Changing a minibinder one residue at a time against a Bacillota helix-turn-helix domain

The target is a helix-turn-helix domain from Bacillota: MINIQKLKGKIIEKGLSISELAEKIDINRATLYRKLRGNGENISIKEANLIVKELGLTVEEANSIFFENHVA

The starting design is a 92-residue minibinder: SEAAMMAAADELVNLFLELYEGQPEEGEGGEEEERMPPEDMSVSTYIRVLKRYARRGDRRRLRRAIVETARDYPALFAANLLRMRRRRARAQ

Backbone model:
Amino acid sequence: MINIQKLKGKIIEKGLSISELAEKIDINRATLYRKLRGNGENISIKEANLIVKELGLTVEEANSIFFENHVA
Amino acid sequence: SEAAMMAAADELVNLFLELYEGQPEEGEGGEEEERMPPEDMSVSTYIRVLKRYARRGDRRRLRRAIVETARDYPALFAANLLRMRRRRARAQ
């Protein structure tokens, strides 16, 4: 389970729209919108890595967004 | 460096084995998940595959999957390692 609210907060903090982020990481805008509305559960490892690099996330932030909330 | 990356990967392998080896498999996931390229897996699917390998004691497949992501997706690898270090600390 992705911390979608924290991810959205980071996108806004960097001054990007979701469309601008999709363009920068070269994925379909509608696909990214749909994934972010649906908890981000289907965000792939590749997509997550690109998001981390584009947003300049720290290891702690990447853990909080993508890993910390996974059950057992 | 390659040596530092491999040492960190081996630490992550050991953490997964410490936490999961010998636990009963829950009949989760399809066998096809194990054949997916890691880059196409969701984070949840990837973690589930690693847990399955660890529960079986399949060190070879566990290490291969971890090393592949450490090479290509180092930021995600580092986050996974941080998560597992924290999980072990809480288990103690």

The site centres on a hydrophobic patch on the target's helices, formed by Ile45, Ala48, Val52, Val59, Ala62, Phe66 and Phe67. Around it lie polar residues such as Lys46, Asn49, Glu60 and Asn63, and a loop that includes Glu41 to Ser44. The binder meets this surface mainly with its third and fifth helices and the loops leading into them. All structures and effects on binding described here are computed, not measured. Each mutant is compared with the parent sequence, meaning the best design so far.

S44N, in the binder's third helix, is predicted to leave binding about the same. Ser44 hydrogen bonds to target His70. Asparagine keeps that bond, rests against the histidine and also bonds to the backbone of target Met1, but these additions bring no clear gain, and serine stays.

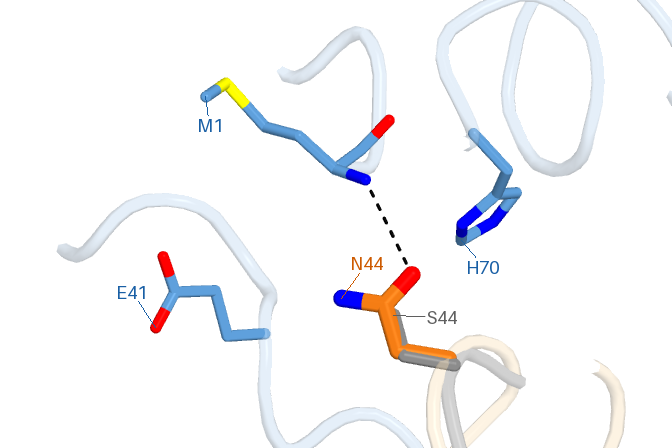
S44N near target Met1, Glu41 and His70, with the old side chain in gray, the new one in orange and target residues in blue. In every panel, a dashed line is a polar contact in that particular model; the description keeps to bonds found in a majority of the models.

D72S, in the binder's fourth helix, is expected to make little difference. Aspartate and serine both only graze target Asn49. A backbone hydrogen bond between binder Glu39 and target Lys46 disappears in this model, at no evident cost. The parent sequence stands.

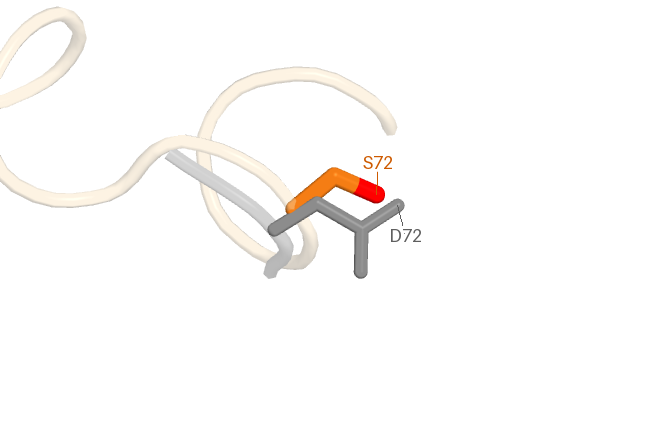
D72S, with no target residue close enough to be drawn.

L76I, in the binder's fifth helix, is predicted to boost binding. Leucine lies against target Ala48, Asn49 and Phe67. Isoleucine keeps these partners and adds target Ile45, while the backbones of binder residues 75 and 76 gain hydrogen bonds to target Asn49. The two side chains are the same size, so shape is the likely cause: branching nearer the backbone may seat this end of the helix better. L76I enters the parent sequence.

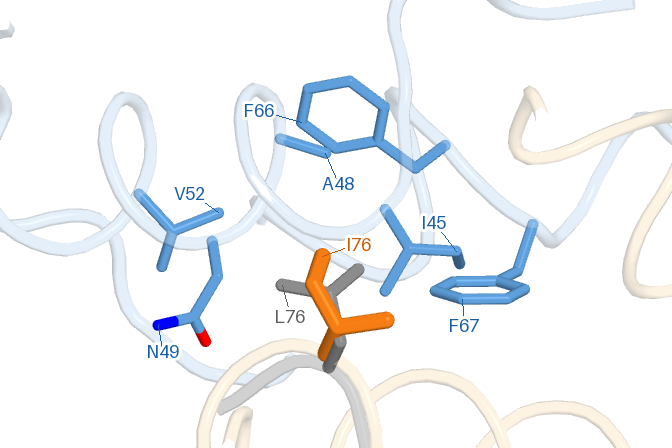
L76I among target Ile45, Ala48, Asn49, Val52, Phe66 and Phe67.

E39I, in the loop before the binder's third helix, is expected to hurt. Glu39 makes a backbone-to-backbone hydrogen bond with target Lys46, whereas isoleucine loses it and only brushes target Ser44, Ile45 and Lys46. A β-branched, hydrophobic residue may suit the loop's conformation poorly. The lost bond is probably not the whole explanation, since D72S loses it without penalty. Glutamate is retained.

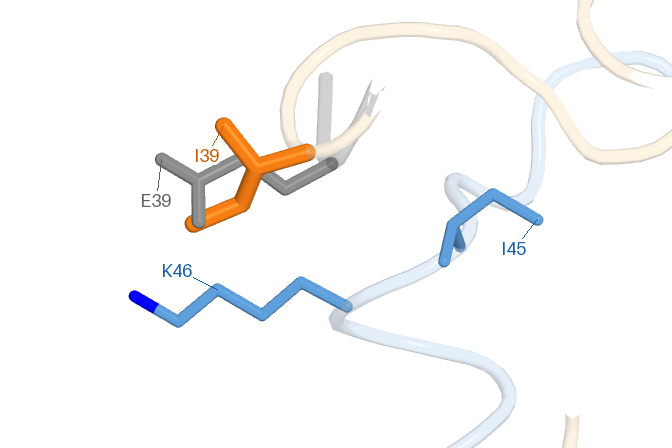
E39I beside target Ile45 and Lys46.

Y20I, in the binder's first helix, performs much like the parent sequence in silico. Tyrosine has only a glancing contact with target Ala72, and isoleucine has no lasting contact, so there seems little to lose here. Binder Ser44 gains a hydrogen bond to target Glu41, but the change is not kept.

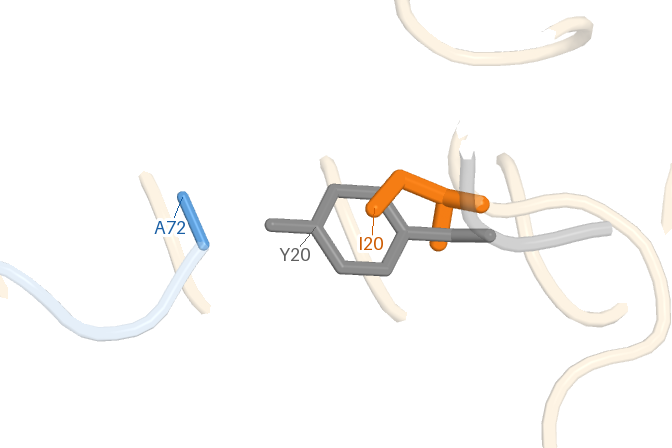
Y20I near target Ala72.

E39S is expected neither to help nor to hurt. Serine preserves the backbone hydrogen bond with target Lys46. Read alongside E39I, this suggests that the loop's backbone geometry matters more than the glutamate's negative charge, despite the neighbouring lysine. Binder Glu39 remains.

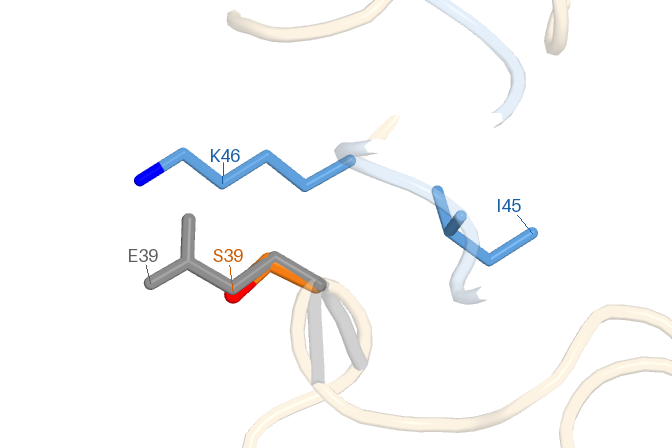
E39S beside target Ile45 and Lys46.

The I76V mutant is predicted to bind about as well as the parent sequence. Valine contacts the same target residues, Ile45, Ala48, Asn49 and Phe67, and keeps the backbone hydrogen bond to Asn49. It is a carbon smaller than isoleucine but also β-branched, which supports the idea that branching is the useful feature. Isoleucine stays.

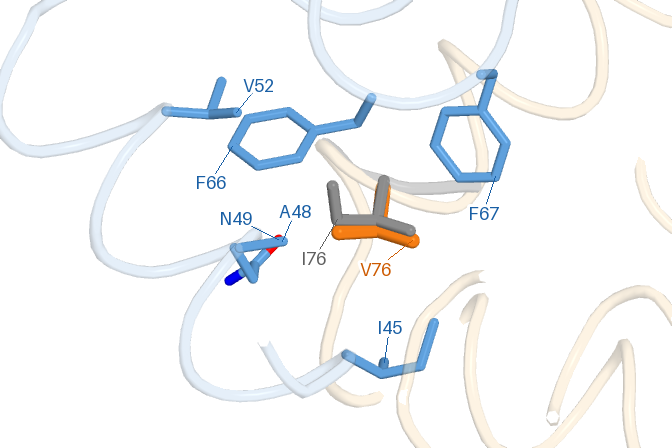
I76V among target Ile45, Ala48, Asn49, Val52, Phe66 and Phe67.

R83V, in the binder's fifth helix, is predicted to diminish binding. Arginine lies along target Phe67 and His70 and hydrogen bonds to their backbones. Valine touches target Phe67 and Val71, but its short, nonpolar side chain cannot donate hydrogen bonds, which probably explains the loss. New contacts from binder Arg87 to target Val71 and Ala72 do not compensate, and the change is dropped.

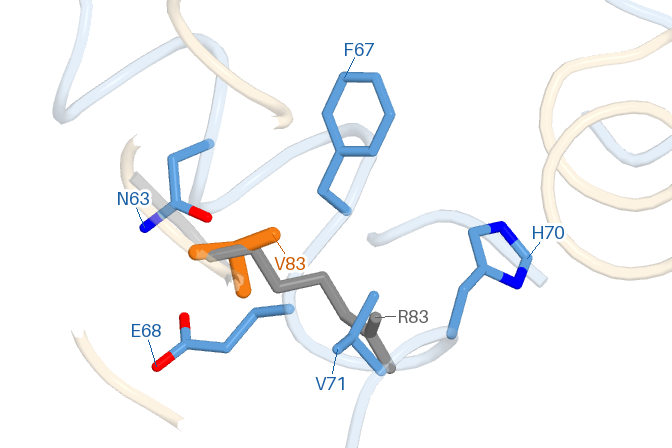
R83V with target Asn63, Phe67, Glu68, His70 and Val71.

A75S, early in the same helix, has little predicted effect. Like alanine, serine sits against target Val52 and bonds through its backbone to target Asn49. The added hydroxyl appears to fit without finding a partner, and alanine is kept.

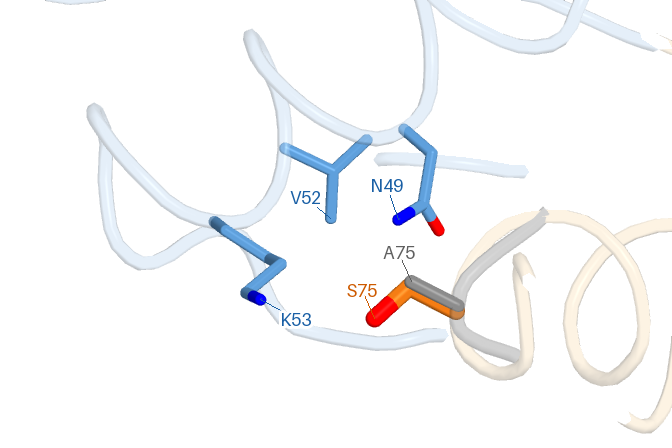
A75S near target Asn49, Val52 and Lys53.

S44N, now made in the parent sequence carrying Ile76, is again neutral in silico. Here serine already hydrogen bonds to the backbone of target Met1, and asparagine simply does the same. Serine stays.

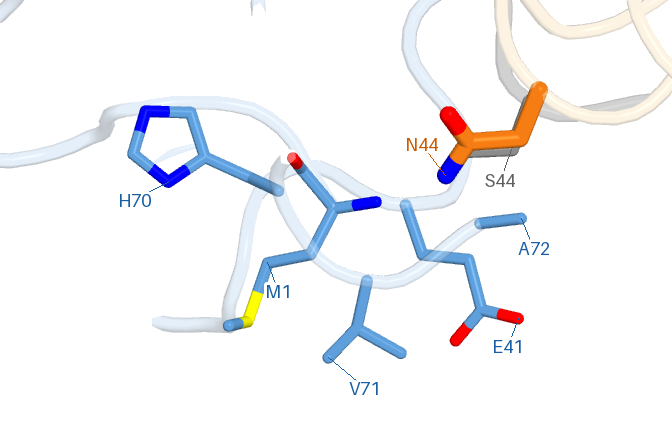
S44N with target Met1, Glu41, His70, Val71 and Ala72.

The I47M mutant, changed in the third helix, is expected to be a stronger binder. Isoleucine touches target Phe67 and His70. Methionine keeps only Phe67, but binder Ile76 now also reaches target Phe66. A flexible, unbranched side chain may let the binder settle more closely around the aromatic rings, so the benefit could arise partly at another position. I47M is carried forward.

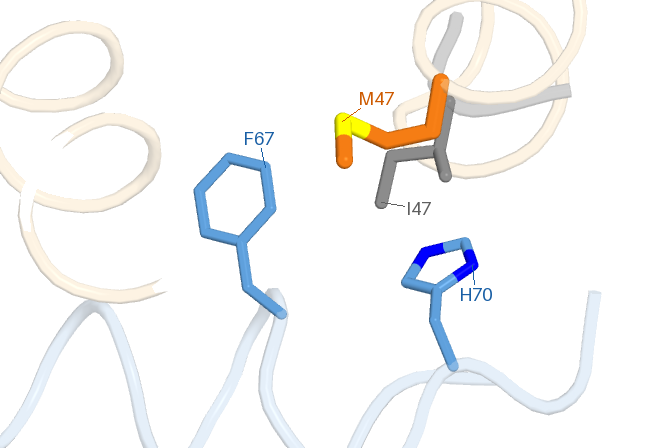
I47M beside target Phe67 and His70.

M47Q roughly matches the new parent sequence in silico. Glutamine rests on target Phe67 as methionine does. Both are unbranched and similar in length, which suggests that shape counts for more than hydrophobicity here. Methionine is retained.

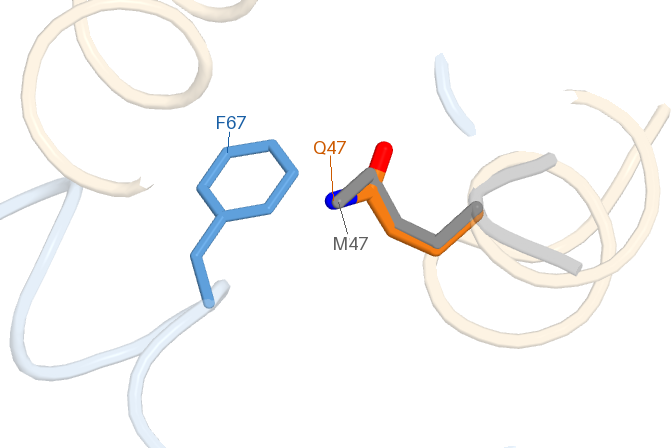
M47Q beside target Phe67.

A79L, in the binder's fifth helix, is predicted to diminish binding greatly. Alanine nestles against target Ala62, Asn63 and Phe67. Leucine reaches target Val52 and Val59 but gives up Asn63. Its neighbours lose contacts too: binder Ile76 with target Phe66, binder Ala78 with target Val59, and binder Leu82 with target Asn63. The larger side chain probably props the helix away from a surface that a methyl group already fits. Alanine stays.

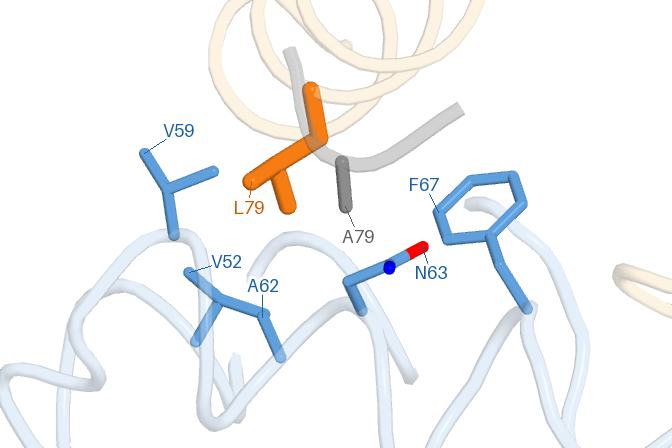
A79L among target Val52, Val59, Ala62, Asn63 and Phe67.

D40H, in the loop before the binder's third helix, is expected to leave binding essentially unchanged. Aspartate and histidine each make only marginal contact with target Ser44, and the change is not adopted.

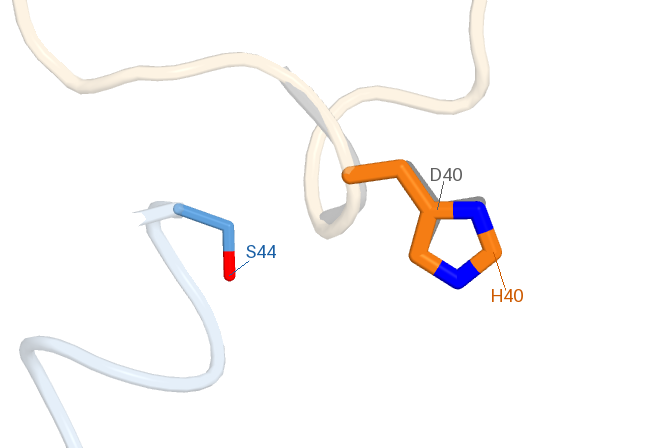
D40H near target Ser44.

D40Q is likewise level with the parent sequence in silico. Glutamine also just skims target Ser44. With acidic, aromatic and amide side chains behaving alike, this side chain seems to contribute little to the interface. Aspartate remains.

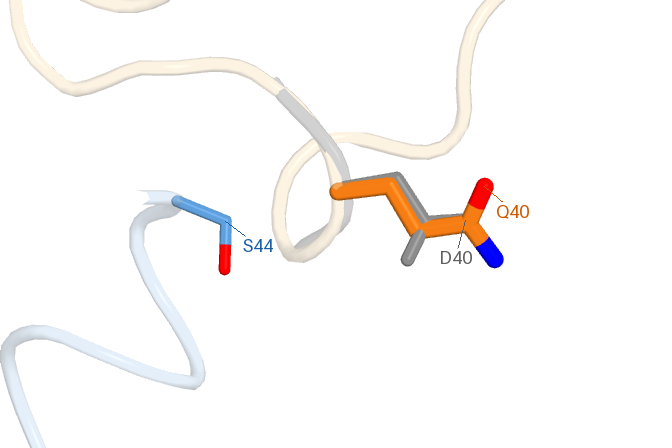
D40Q near target Ser44.

The V43F mutant, changed in the third helix, is expected to be a much weaker binder. Valine sits against target Phe66 and Phe67 and shares a backbone hydrogen bond with target Ile43. Phenylalanine keeps all this and extends to target Ile45 and Ala48. However, binder Glu39 loses its backbone bond to target Lys46, and binder Ile76 loses both its bond to target Asn49 and its contact with Phe66. The ring probably crowds a region that Ile76 already fills. Valine is kept.

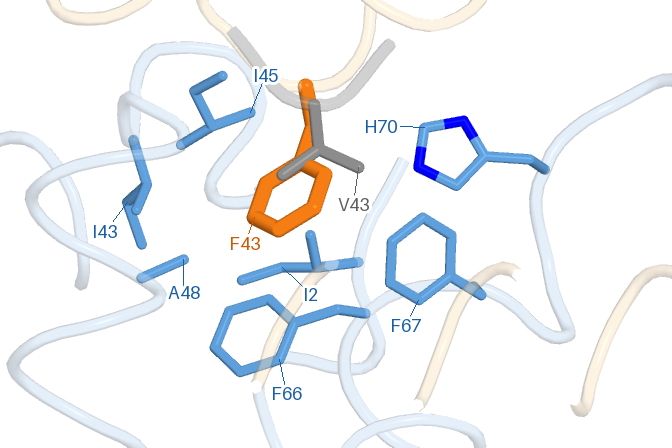
V43F among target Ile43, Ile45, Ala48, Phe66 and Phe67.

Y73N, in the loop before the binder's fifth helix, outperforms the parent sequence in silico. Tyrosine lies against target Ile45, Lys46 and Asn49, while asparagine touches only Ile45 and Asn49. Binder Glu39 now rests against target Lys46 and gains a backbone hydrogen bond with target Ile45. Removing the bulky ring may give the Glu39 loop room to approach the target. The change is kept.

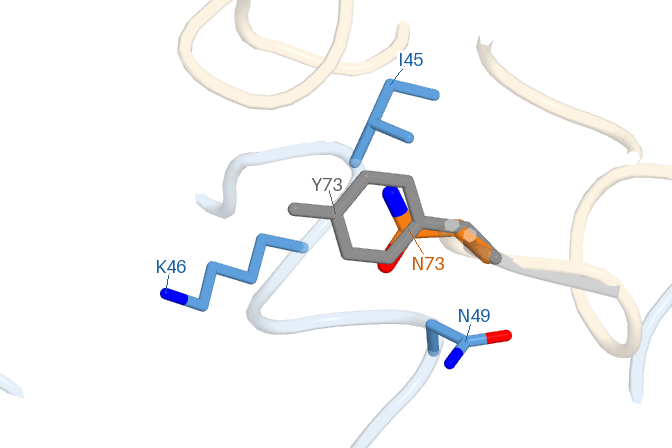
Y73N beside target Ile45, Lys46 and Asn49.

The best design overall combines L76I, I47M and Y73N. It is predicted to bind far better than the starting design, and its interface is modelled with confidence. Its sequence is: SEAAMMAAADELVNLFLELYEGQPEEGEGGEEEERMPPEDMSVSTYMRVLKRYARRGDRRRLRRAIVETARDNPAIFAANLLRMRRRRARAQ

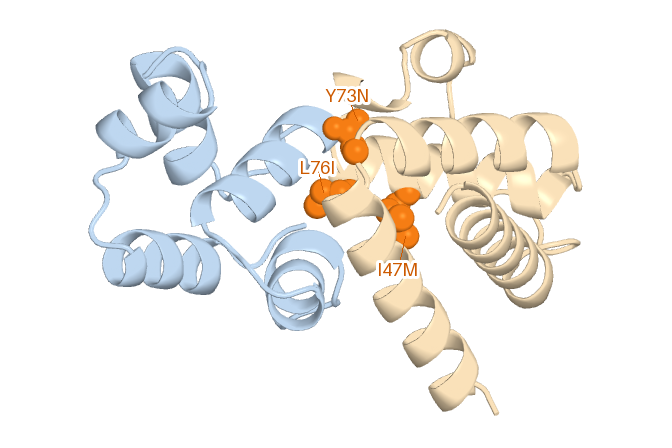
The final complex, with the target in pale blue, the binder in pale orange and side chains that differ from the start as orange spheres.

The predictions favor a binder that covers the target's hydrophobic patch with closely fitted side chains. On the binder, this means a β-branched isoleucine or valine at 76, a small alanine at 79, a compact valine at 43, and a flexible methionine or glutamine at 47 beside target Phe67. Binder Tyr46, Ala75, Ala78 and Leu82 extend the cover over target Ile45, Val52 and Val59.

At the rim, the models favor backbone hydrogen bonds from binder residues 39, 41 and 43 to target Ile43, Ile45 and Lys46, with glutamate or serine at 39 and asparagine in preference to tyrosine at 73. Binder position 83 appears to need a long hydrogen bond donor such as arginine to reach the backbone of target Phe67. Binder Arg86 forms salt bridges with target Glu60 and Glu68, although no mutant tests their value. Binder positions 20, 40, 44, 72 and 75 tolerate the changes tried. The predictions argue against isoleucine at 39, a short nonpolar residue at 83 and, most strongly, extra bulk at 43 or 79.